# Designing a nanobody against a globin-sensor domain

The target is a globin-sensor domain-containing protein from Pontibacillus.

Target sequence: MFTTMMKDETIQHVYSSFLEKYPKLLSIYDQEKLEHIRQDTLYHIEHLEAASEFRMDSIFFDYVKWTDSVLSSRGIKTELLIDCFTWIKEIMHIYKQHNKDQGYYTYLLDEGITILNSKVISEKSQ

Starting nanobody (numbered sequentially, not by an antibody scheme): QVQLVESGGGLVQPGRSLRLSCAASGYDYPVVYMAWYRQAPGKQRELVASIRLFRGPKYADSVKGRFTISRDNGKNTVYLQMNSLKPEDTAVYYCNVNFGKYWGQGTQVTVSS

Modelled complex:
């Protein structure tokens, strides 16, 4: 499980990483939309935790498909969600010795990225 | 229960060097983001340098080439090596961790003849 401190650090790491990779977001998005980046990151973490608690991978994988569908319908590219998961996975490495579920979260994130990449590849073939 | 302990400030002549350090306690793992800010009298607090795991260091333009930020992950300690100090570097220097969430009390750096 993520501690409150781990959640906060993960959210801030993802948020900062978006602004570094996509600096124009600060000029395009108002504060409400920028806060959605943090809120969405929290939802991703909560679904990882739920999947771990109930030992049900489908909790996370169905969530991944659903959240990508919602974000895509609002014009948010699937690649941004892949970036988010990549950065969550990146920070999981520093929690390895302090979270027994870290390996399982990494697995869920890897498979989630695979699902999303398969969609991106399929859409480009059309 | 996150605590930041800063050291290394002082009074020095122009052209000299100082090394600041800040140890963060309350973490069982490496701190993701560590930074130095400074505030001169009558000015707004400004970023001097930051260092984040998985990323390279970043510097304010006014200190590039003179200041070097580094970290010891085992001790959760961030350092600022300040070379070629100028009077305009005079400020209170603040340690920051976790993207603005935790701040040290500050250490005074005075560069004066």
């Amino acid at each position: 499980m993520f501690t409150t401190m781990m959640k906060d650090e993960t959210i801030q790491h993802v948020y900062s990483s978006f602004l570094e990779k996509y600096p124009k977001l600060l000029s395009i998005y108002d504060q409400e939309k920028l806060e959605h980046i943090r809120q969405d990151t929290l939802y991703h973490i909560e679904h990882l935790e739920a999947a771990s608690e109930f030992r049900m991978d489908s909790i996370f994988f169905d969530y991944v498909k659903w959240t990508d569908s919602v974000l895509s319908s609002r014009g948010i590219k699937t690649e941004l969600l892949i970036d988010c998961f990549t950065w969550i996975k990146e920070i999981m490495h520093i929690y390895k010795q302090h979270n027994k579920d870290q390996g399982y979260y990494t697995y869920l994130l890897d498979e989630g990225i695979t699902i999303l990449n398969s969609k991106v590849i399929s859409e480009k073939s059309q | 229960q996150v605590q930041l302990v800063e050291s290394g400030g002082g009074l020095v002549q122009p052209g000299r060097s100082l090394r600041l350090s800040c140890a963060a306690s309350g973490y069982d793992y490496p701190v993701v983001y560590m930074a130095w800010y400074r505030q001169a009298p009558g000015k707004q607090r400004e970023l001097v340098a930051s260092i984040r795991l998985f990323r390279g260091p970043k510097y304010a333009d006014s200190v590039k080439g003179r200041f070097t930020i580094s970290r010891d992950n085992g001790k959760n300690t961030v350092y600022l090596q300040m070379n070629s100090l100028k009077p305009e570097d005079t400020a209170v220097y603040y340690c920051n961790v976790n993207f603005g969430k935790y701040w040290g009390q500050g250490t005074q750096v005075t560069v004066s003849s």

All structures and outcomes here are a structural model's predictions, plausible but never checked by measurement.

## Trial 1

Q: What happens when the binder takes Y to F at position 27 and V to M at position 32? In its CDR1 loop, Y27 rests against the target's M5, and V32 against the target's I91.

A: The pair is predicted to strongly destabilize the complex, and the model cannot place the binder reliably. The lost hydroxyl or the longer methionine could be responsible. The starting design remains the running best.

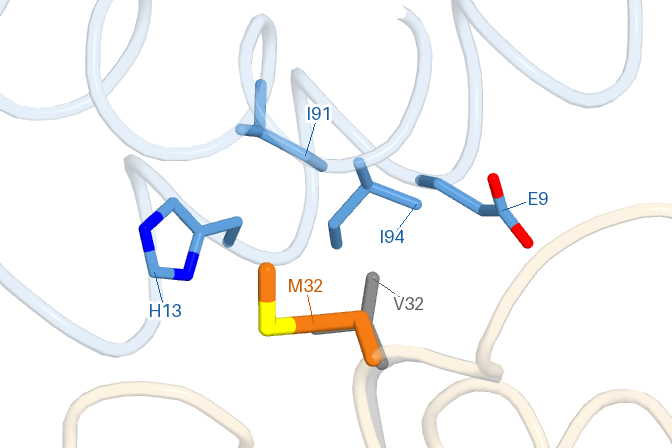
V to M at position 32 near target E9, H13, I91 and I94, with the old side chain gray, the new one orange and target residues blue. Throughout, dashed lines are the polar contacts of just the one model drawn; a bond that most other predictions lack is treated as absent in the text.

## Trial 2

Q: How does CDR2 respond to F to Y at position 54 and R to S at position 55? F54 lies against target H13, E90, I91 and I94. R55 hydrogen-bonds to target S17 and forms salt bridges with E20 and E90.

A: A large destabilization is predicted, with no dependable binding arrangement. Serine cannot replace arginine's charge or reach, and tyrosine adds a polar group to a partly greasy patch, so either may hurt. Neither is kept.

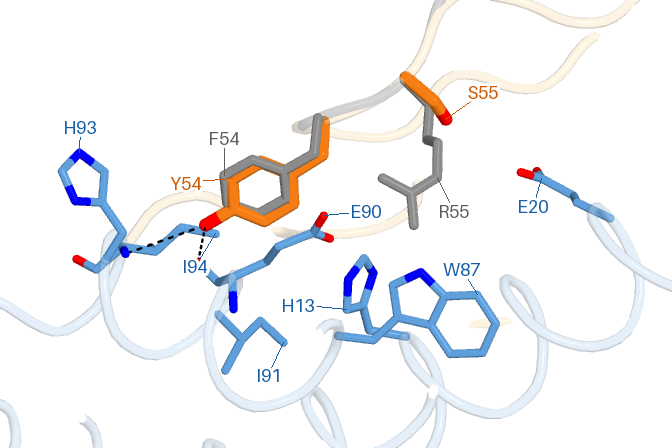
F to Y at position 54 and R to S at position 55, near target H13, E20, E90, I91 and I94.

## Trial 3

Q: What about Y to S at position 27 with F to R at position 54? These replace the rings that meet target M5 and the target patch around I91 and I94.

A: The mutations are predicted to destabilize the complex severely, leaving the binder's position uncertain. Serine offers little surface, and arginine probably suits the isoleucines poorly. The start is still the running best.

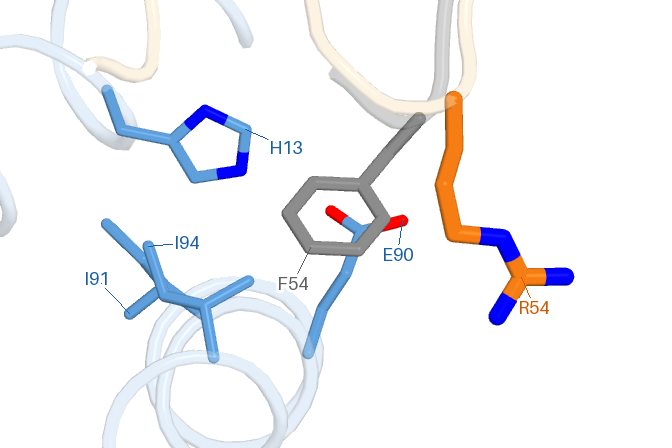
F to R at position 54, laid onto the earlier design's pose, with target H13, E90, I91 and I94.

## Trial 4

Q: What follows from D to E at position 28 and V to P at position 31, both in CDR1? D28 touches target H98 and hydrogen-bonds to it through the backbone, while V31 has no lasting target contact.

A: Together they are predicted to stabilize the complex, and both enter the running best. E28 only grazes target H98, and P31 brushes target E9. The hydrogen bond to E9 passes from binder Y29 to Y27, while Y29 now lies against target M5 and bonds to its backbone. Proline may help shape the loop, though neither mutation is tested alone.

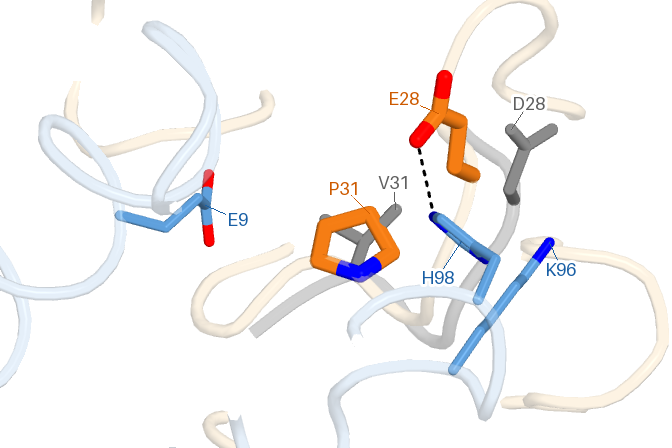
D to E at position 28 and V to P at position 31, with target E9, K96 and H98.

## Trial 5

Q: How does the design fare with Y to L at position 27 and K to E at position 101? Y27 now touches target M5 and hydrogen-bonds to E9. K101, in CDR3, forms a salt bridge with target D8.

A: The prediction is a sharply destabilized complex with no reliable placement. Leucine cannot make the tyrosine's hydrogen bond, and glutamate would probably repel D8. Both are dropped.

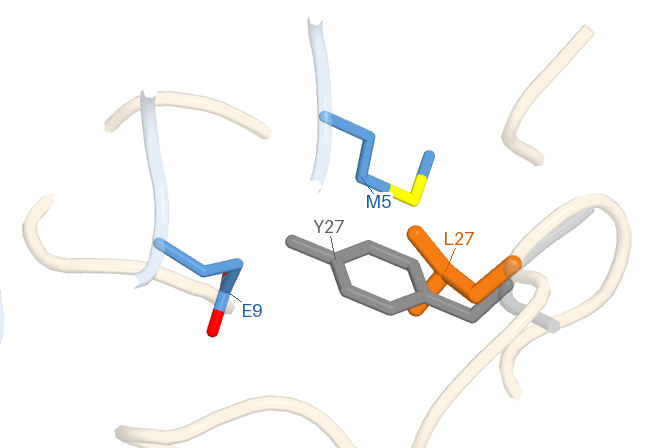
Y to L at position 27, laid onto the earlier design's pose, with target M5 and E9.

## Trial 6

Q: What do E to K at position 28 and F to R at position 54 do? E28 skims target H98, and F54 covers target H13, E90, I91 and I94.

A: They are predicted to destabilize the complex greatly, and the binder finds no convincing position. Arginine at position 54 also featured in trial 3, which casts suspicion on it without clearing the charge reversal at position 28. The running best stands.

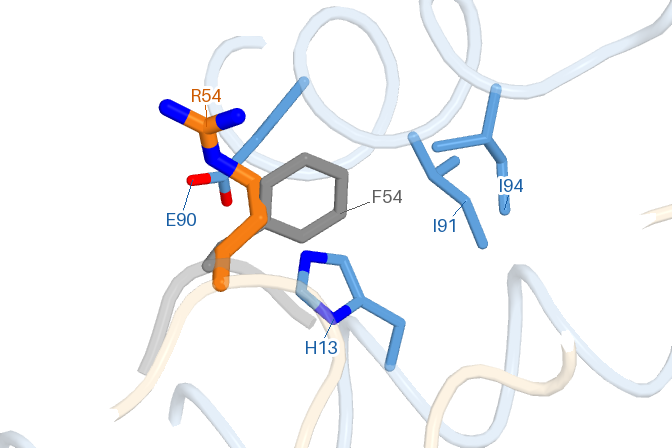
F to R at position 54, laid onto the earlier design's pose, beside target H13, E90, I91 and I94.

## Trial 7

Q: What comes of Y to P at position 29 and F to L at position 99? Y29 touches target M5, M6, E9, I94 and Y95, and hydrogen-bonds to the backbone of both methionines. F99, in CDR3, lies on target Q12 and S16.

A: This variant is predicted to destabilize the complex and is set aside. P29 meets target M6, Y95 and H98 without those hydrogen bonds, and L99 keeps only Q12. Binder R52 also loses a hydrogen bond to target S16. The smaller side chains probably cover too little surface.

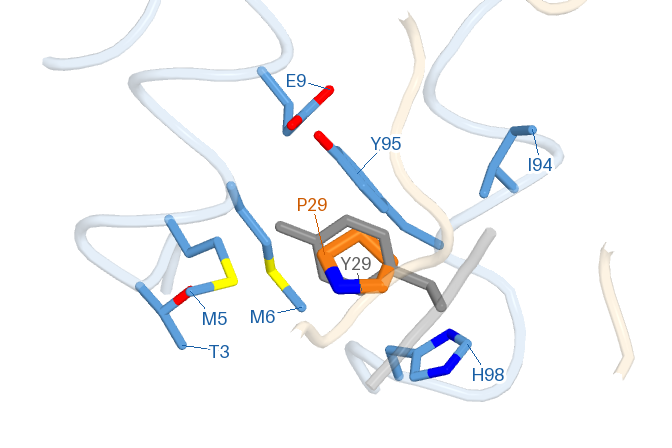
Y to P at position 29, with target M5, M6, E9, I94, Y95 and H98.

## Trial 8

Q: What is the effect of Y to L at position 27 with R to H at position 55? Y27 engages target M5 and E9, while R55 engages target S17, E20 and E90.

A: Heavy destabilization of the complex is predicted, and no trustworthy arrangement emerges. Histidine is shorter than arginine and mostly uncharged, so it is unlikely to bridge the glutamates, and leucine again removes the tyrosine. Neither carries forward.

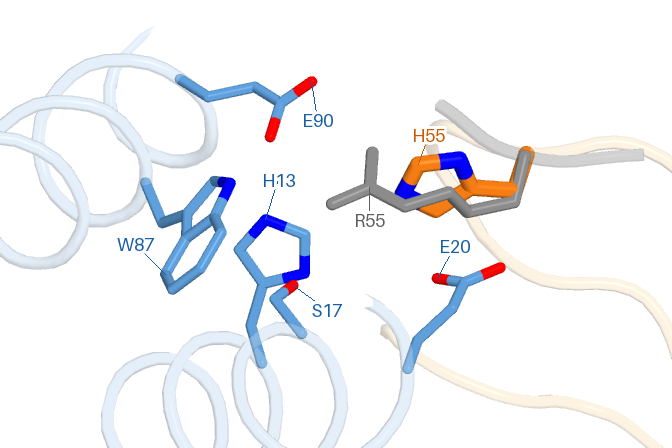
R to H at position 55, laid onto the earlier design's pose, with target H13, S17, E20 and E90.

## Trial 9

Q: What happens with Y to F at position 27 and L to I at position 53? Y27 contacts target M5 and hydrogen-bonds to E9, and L53 in CDR2 leans on target I94.

A: Although chemically modest, the pair is predicted to strongly destabilize the complex, with the binder's placement in doubt. Phenylalanine keeps the ring, so the missing hydroxyl is a plausible cause, though isoleucine's branching could contribute. The running best is unchanged.

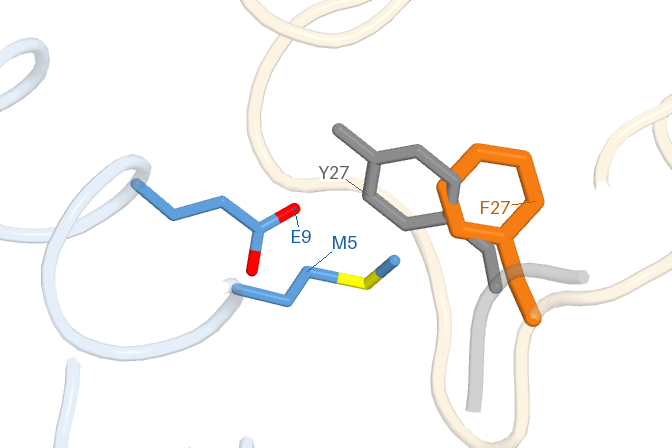
Y to F at position 27, with target M5 and E9.

## Trial 10

Q: How do Y to D at position 29 and Y29's fellow aromatic, with F to D at position 54, affect the design? Y29 spans target M5, M6, E9, I94 and Y95, and F54 spans target H13, E90, I91 and I94.

A: The complex is predicted to be greatly destabilized, and the model settles on no clear arrangement. Short, negative side chains probably suit neither these hydrophobic surfaces nor the neighboring target glutamates. Both are discarded.

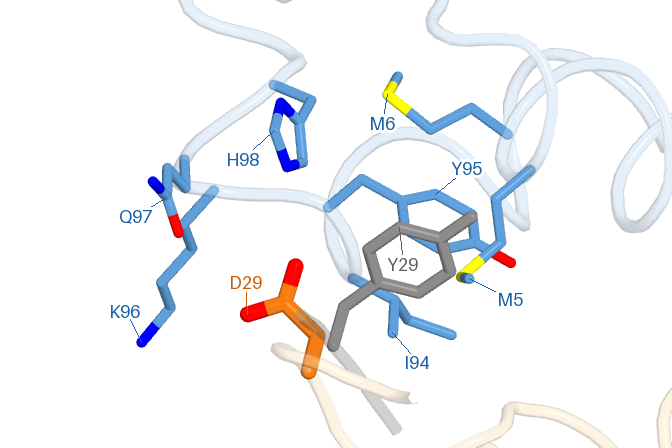
Y to D at position 29, with target M5, M6, I94, Y95 and H98.

## Trial 11

Q: What results from Y to F at position 29 and N to G at position 98? Y29 hydrogen-bonds to the backbone of target M5 and M6 and touches E9, I94 and Y95. N98, in CDR3, hydrogen-bonds to target D8.

A: This pair is predicted to strongly stabilize the complex and joins the running best. F29 gives up the hydrogen bonds but keeps the ring's contacts and adds target H98. G98 only brushes target E9. Binder E28 now hydrogen-bonds to target T3 and lies against T3 and M5, while binder R52 loses its bond to target S16. The ring may seat better without its hydroxyl, or glycine may let CDR3 relax; their shares cannot be separated.

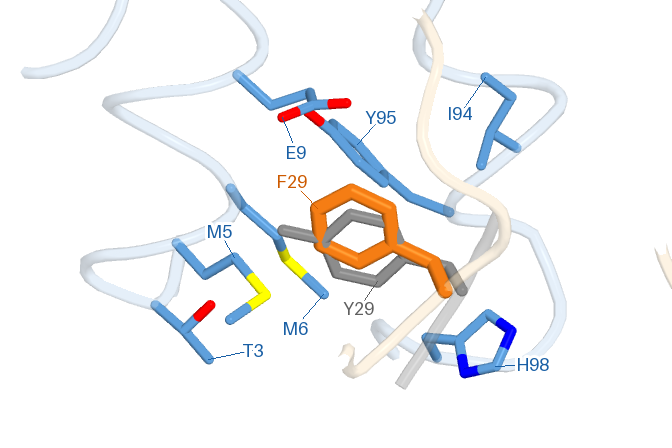
Y to F at position 29, with target T3, M5, M6, E9, I94, Y95 and H98.

## Trial 12

Q: What about G to S at position 26 and R to Q at position 52? G26 in CDR1 grazes target M5. R52 in CDR2 hydrogen-bonds to target H13 and S17 and forms a salt bridge with E20.

A: The model predicts that they destabilize the complex, so neither stays. S26 makes no lasting contact, Q52 hydrogen-bonds only to target S16, and binder E28 no longer nestles against target T3. Replacing glycine may disturb CDR1, but the contacts do not settle which mutation matters.

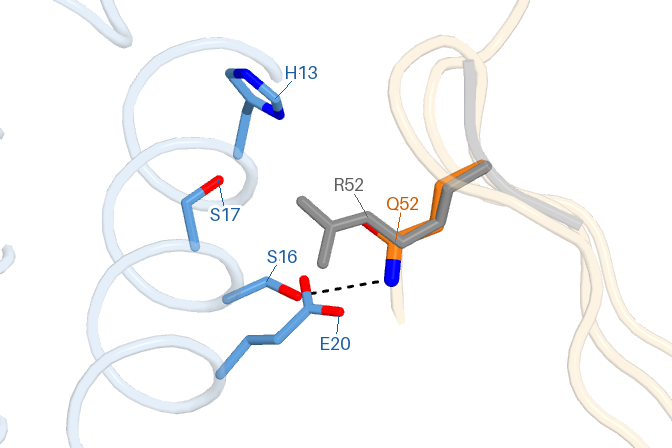
R to Q at position 52, with target H13, S16, S17 and E20.

## Trial 13

Q: How do F to P at position 29 and F to L at position 99 turn out? F29 touches target M5, M6, E9, I94, Y95 and H98, and F99 touches target Q12 and H13.

A: They are predicted to destabilize the complex substantially and are not kept. P29 retains only target M5, M6 and Y95, L99 only Q12, and binder E28 lets go of target T3 and M5. As in trial 7, losing the broad rings probably thins the interface.

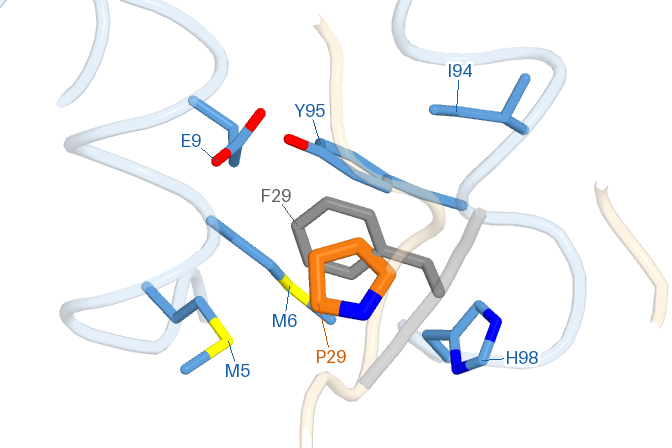
F to P at position 29, with target M5, M6, E9, I94, Y95 and H98.

## Trial 14

Q: What follows from R to N at position 52 and L to I at position 53? R52 bonds to target H13, S17 and E20, and L53 rests on target I94.

A: Stabilization of the complex is predicted, and the running best takes both. I53 still meets target I94, while N52 has no persistent target contact, so the contacts do not explain the gain. R52's salt bridge appears dispensable here. Isoleucine's acceptance also points toward position 27 as the problem in trial 9, although the surrounding sequence differs.

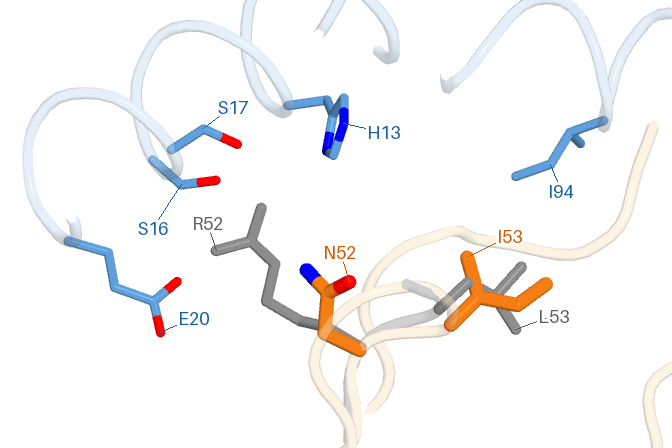
R to N at position 52 and L to I at position 53, with target H13, S16, S17, E20 and I94.

## Trial 15

Q: What do I to V at position 53 and F to P at position 99 bring? I53 sits against target I94, and F99 against target Q12, H13 and S16.

A: A major destabilization of the complex is predicted. V53 scarcely reaches target I94, P99 keeps only Q12, and binder V32 loses contact with target H13. Both side chains are probably too small, and proline may also constrain CDR3. The running best holds.

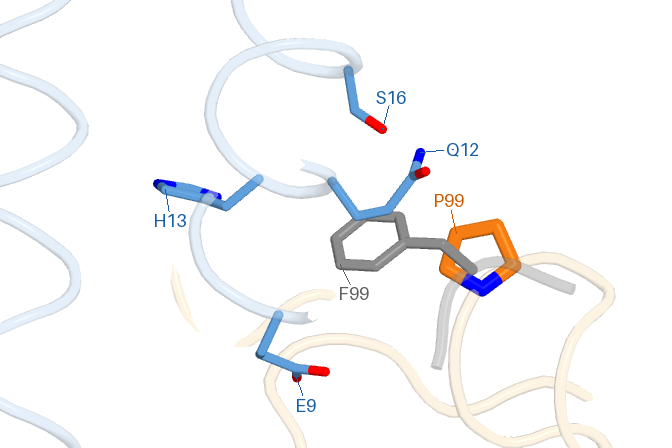
F to P at position 99, with target E9, Q12, H13 and S16.

## Trial 16

Q: What happens with V to Y at position 32 and F to Q at position 99? V32 touches target E9, H13 and I91, with a backbone hydrogen bond to E9. F99 covers target Q12, H13 and S16.

A: These mutations are predicted to strongly destabilize the complex and are dropped. Y32 keeps the backbone bond but trades target I91 for Q12. Q99 hydrogen-bonds to Q12 but leaves H13 and S16. The new bond probably cannot repay the lost packing, and tyrosine may be too bulky for valine's place.

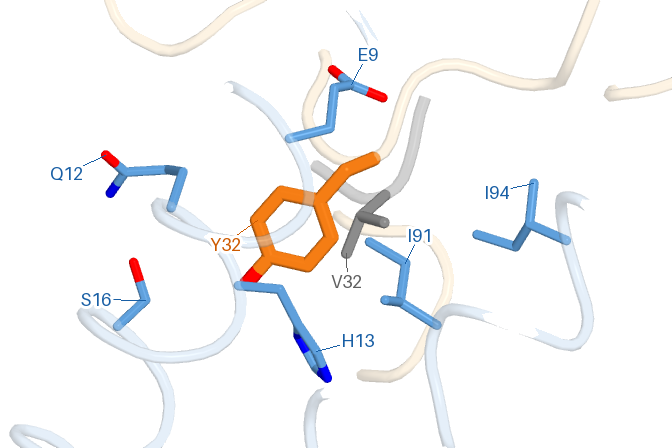
V to Y at position 32, with target E9, Q12, H13, S16, I91 and I94.

## The final design

The overall best comes from trial 14 and carries E28, F29, P31, N52, I53 and G98. Its modelled interface is confident, and relative to the start these mutations are predicted to stabilize the complex greatly.

Final sequence: QVQLVESGGGLVQPGRSLRLSCAASGYEFPPVYMAWYRQAPGKQRELVASINIFRGPKYADSVKGRFTISRDNGKNTVYLQMNSLKPEDTAVYYCNVGFGKYWGQGTQVTVSS

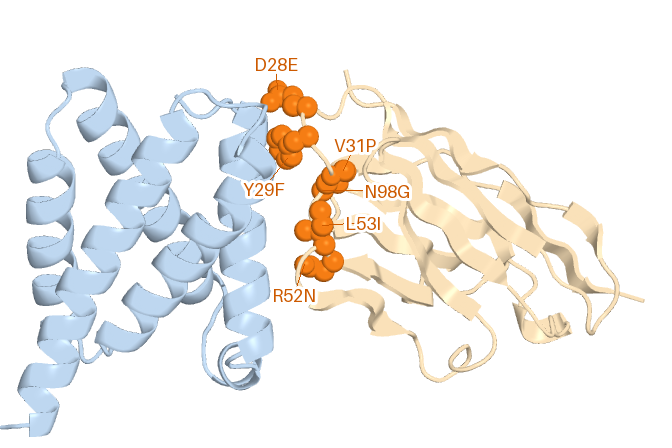
The whole final complex, with the target pale blue, the binder pale orange and side chains that differ from the start as orange spheres.

## What this target wants

Every trial pairs mutations, so preferences at single positions are inferences. The predictions favor aromatic rings across the target's helices: binder F29 against M5, M6, I94 and Y95, F54 against H13, I91 and I94, and F99 against Q12, H13 and S16. Compact hydrophobic side chains, binder V32 and I53, fill in at target I91 and I94.

They also favor particular polar partners: binder Y27 for target E9, E28 for T3, R55 and K58 for E20 (with R55 also reaching E90), and K101 for D8. Binder P31, N52 and G98 accompany predicted gains despite little direct contact.

The predictions argue against replacing binder Y27 or R55, shrinking or charging the rings at positions 29, 54 and 99, enlarging V32, shortening I53, or making position 101 acidic.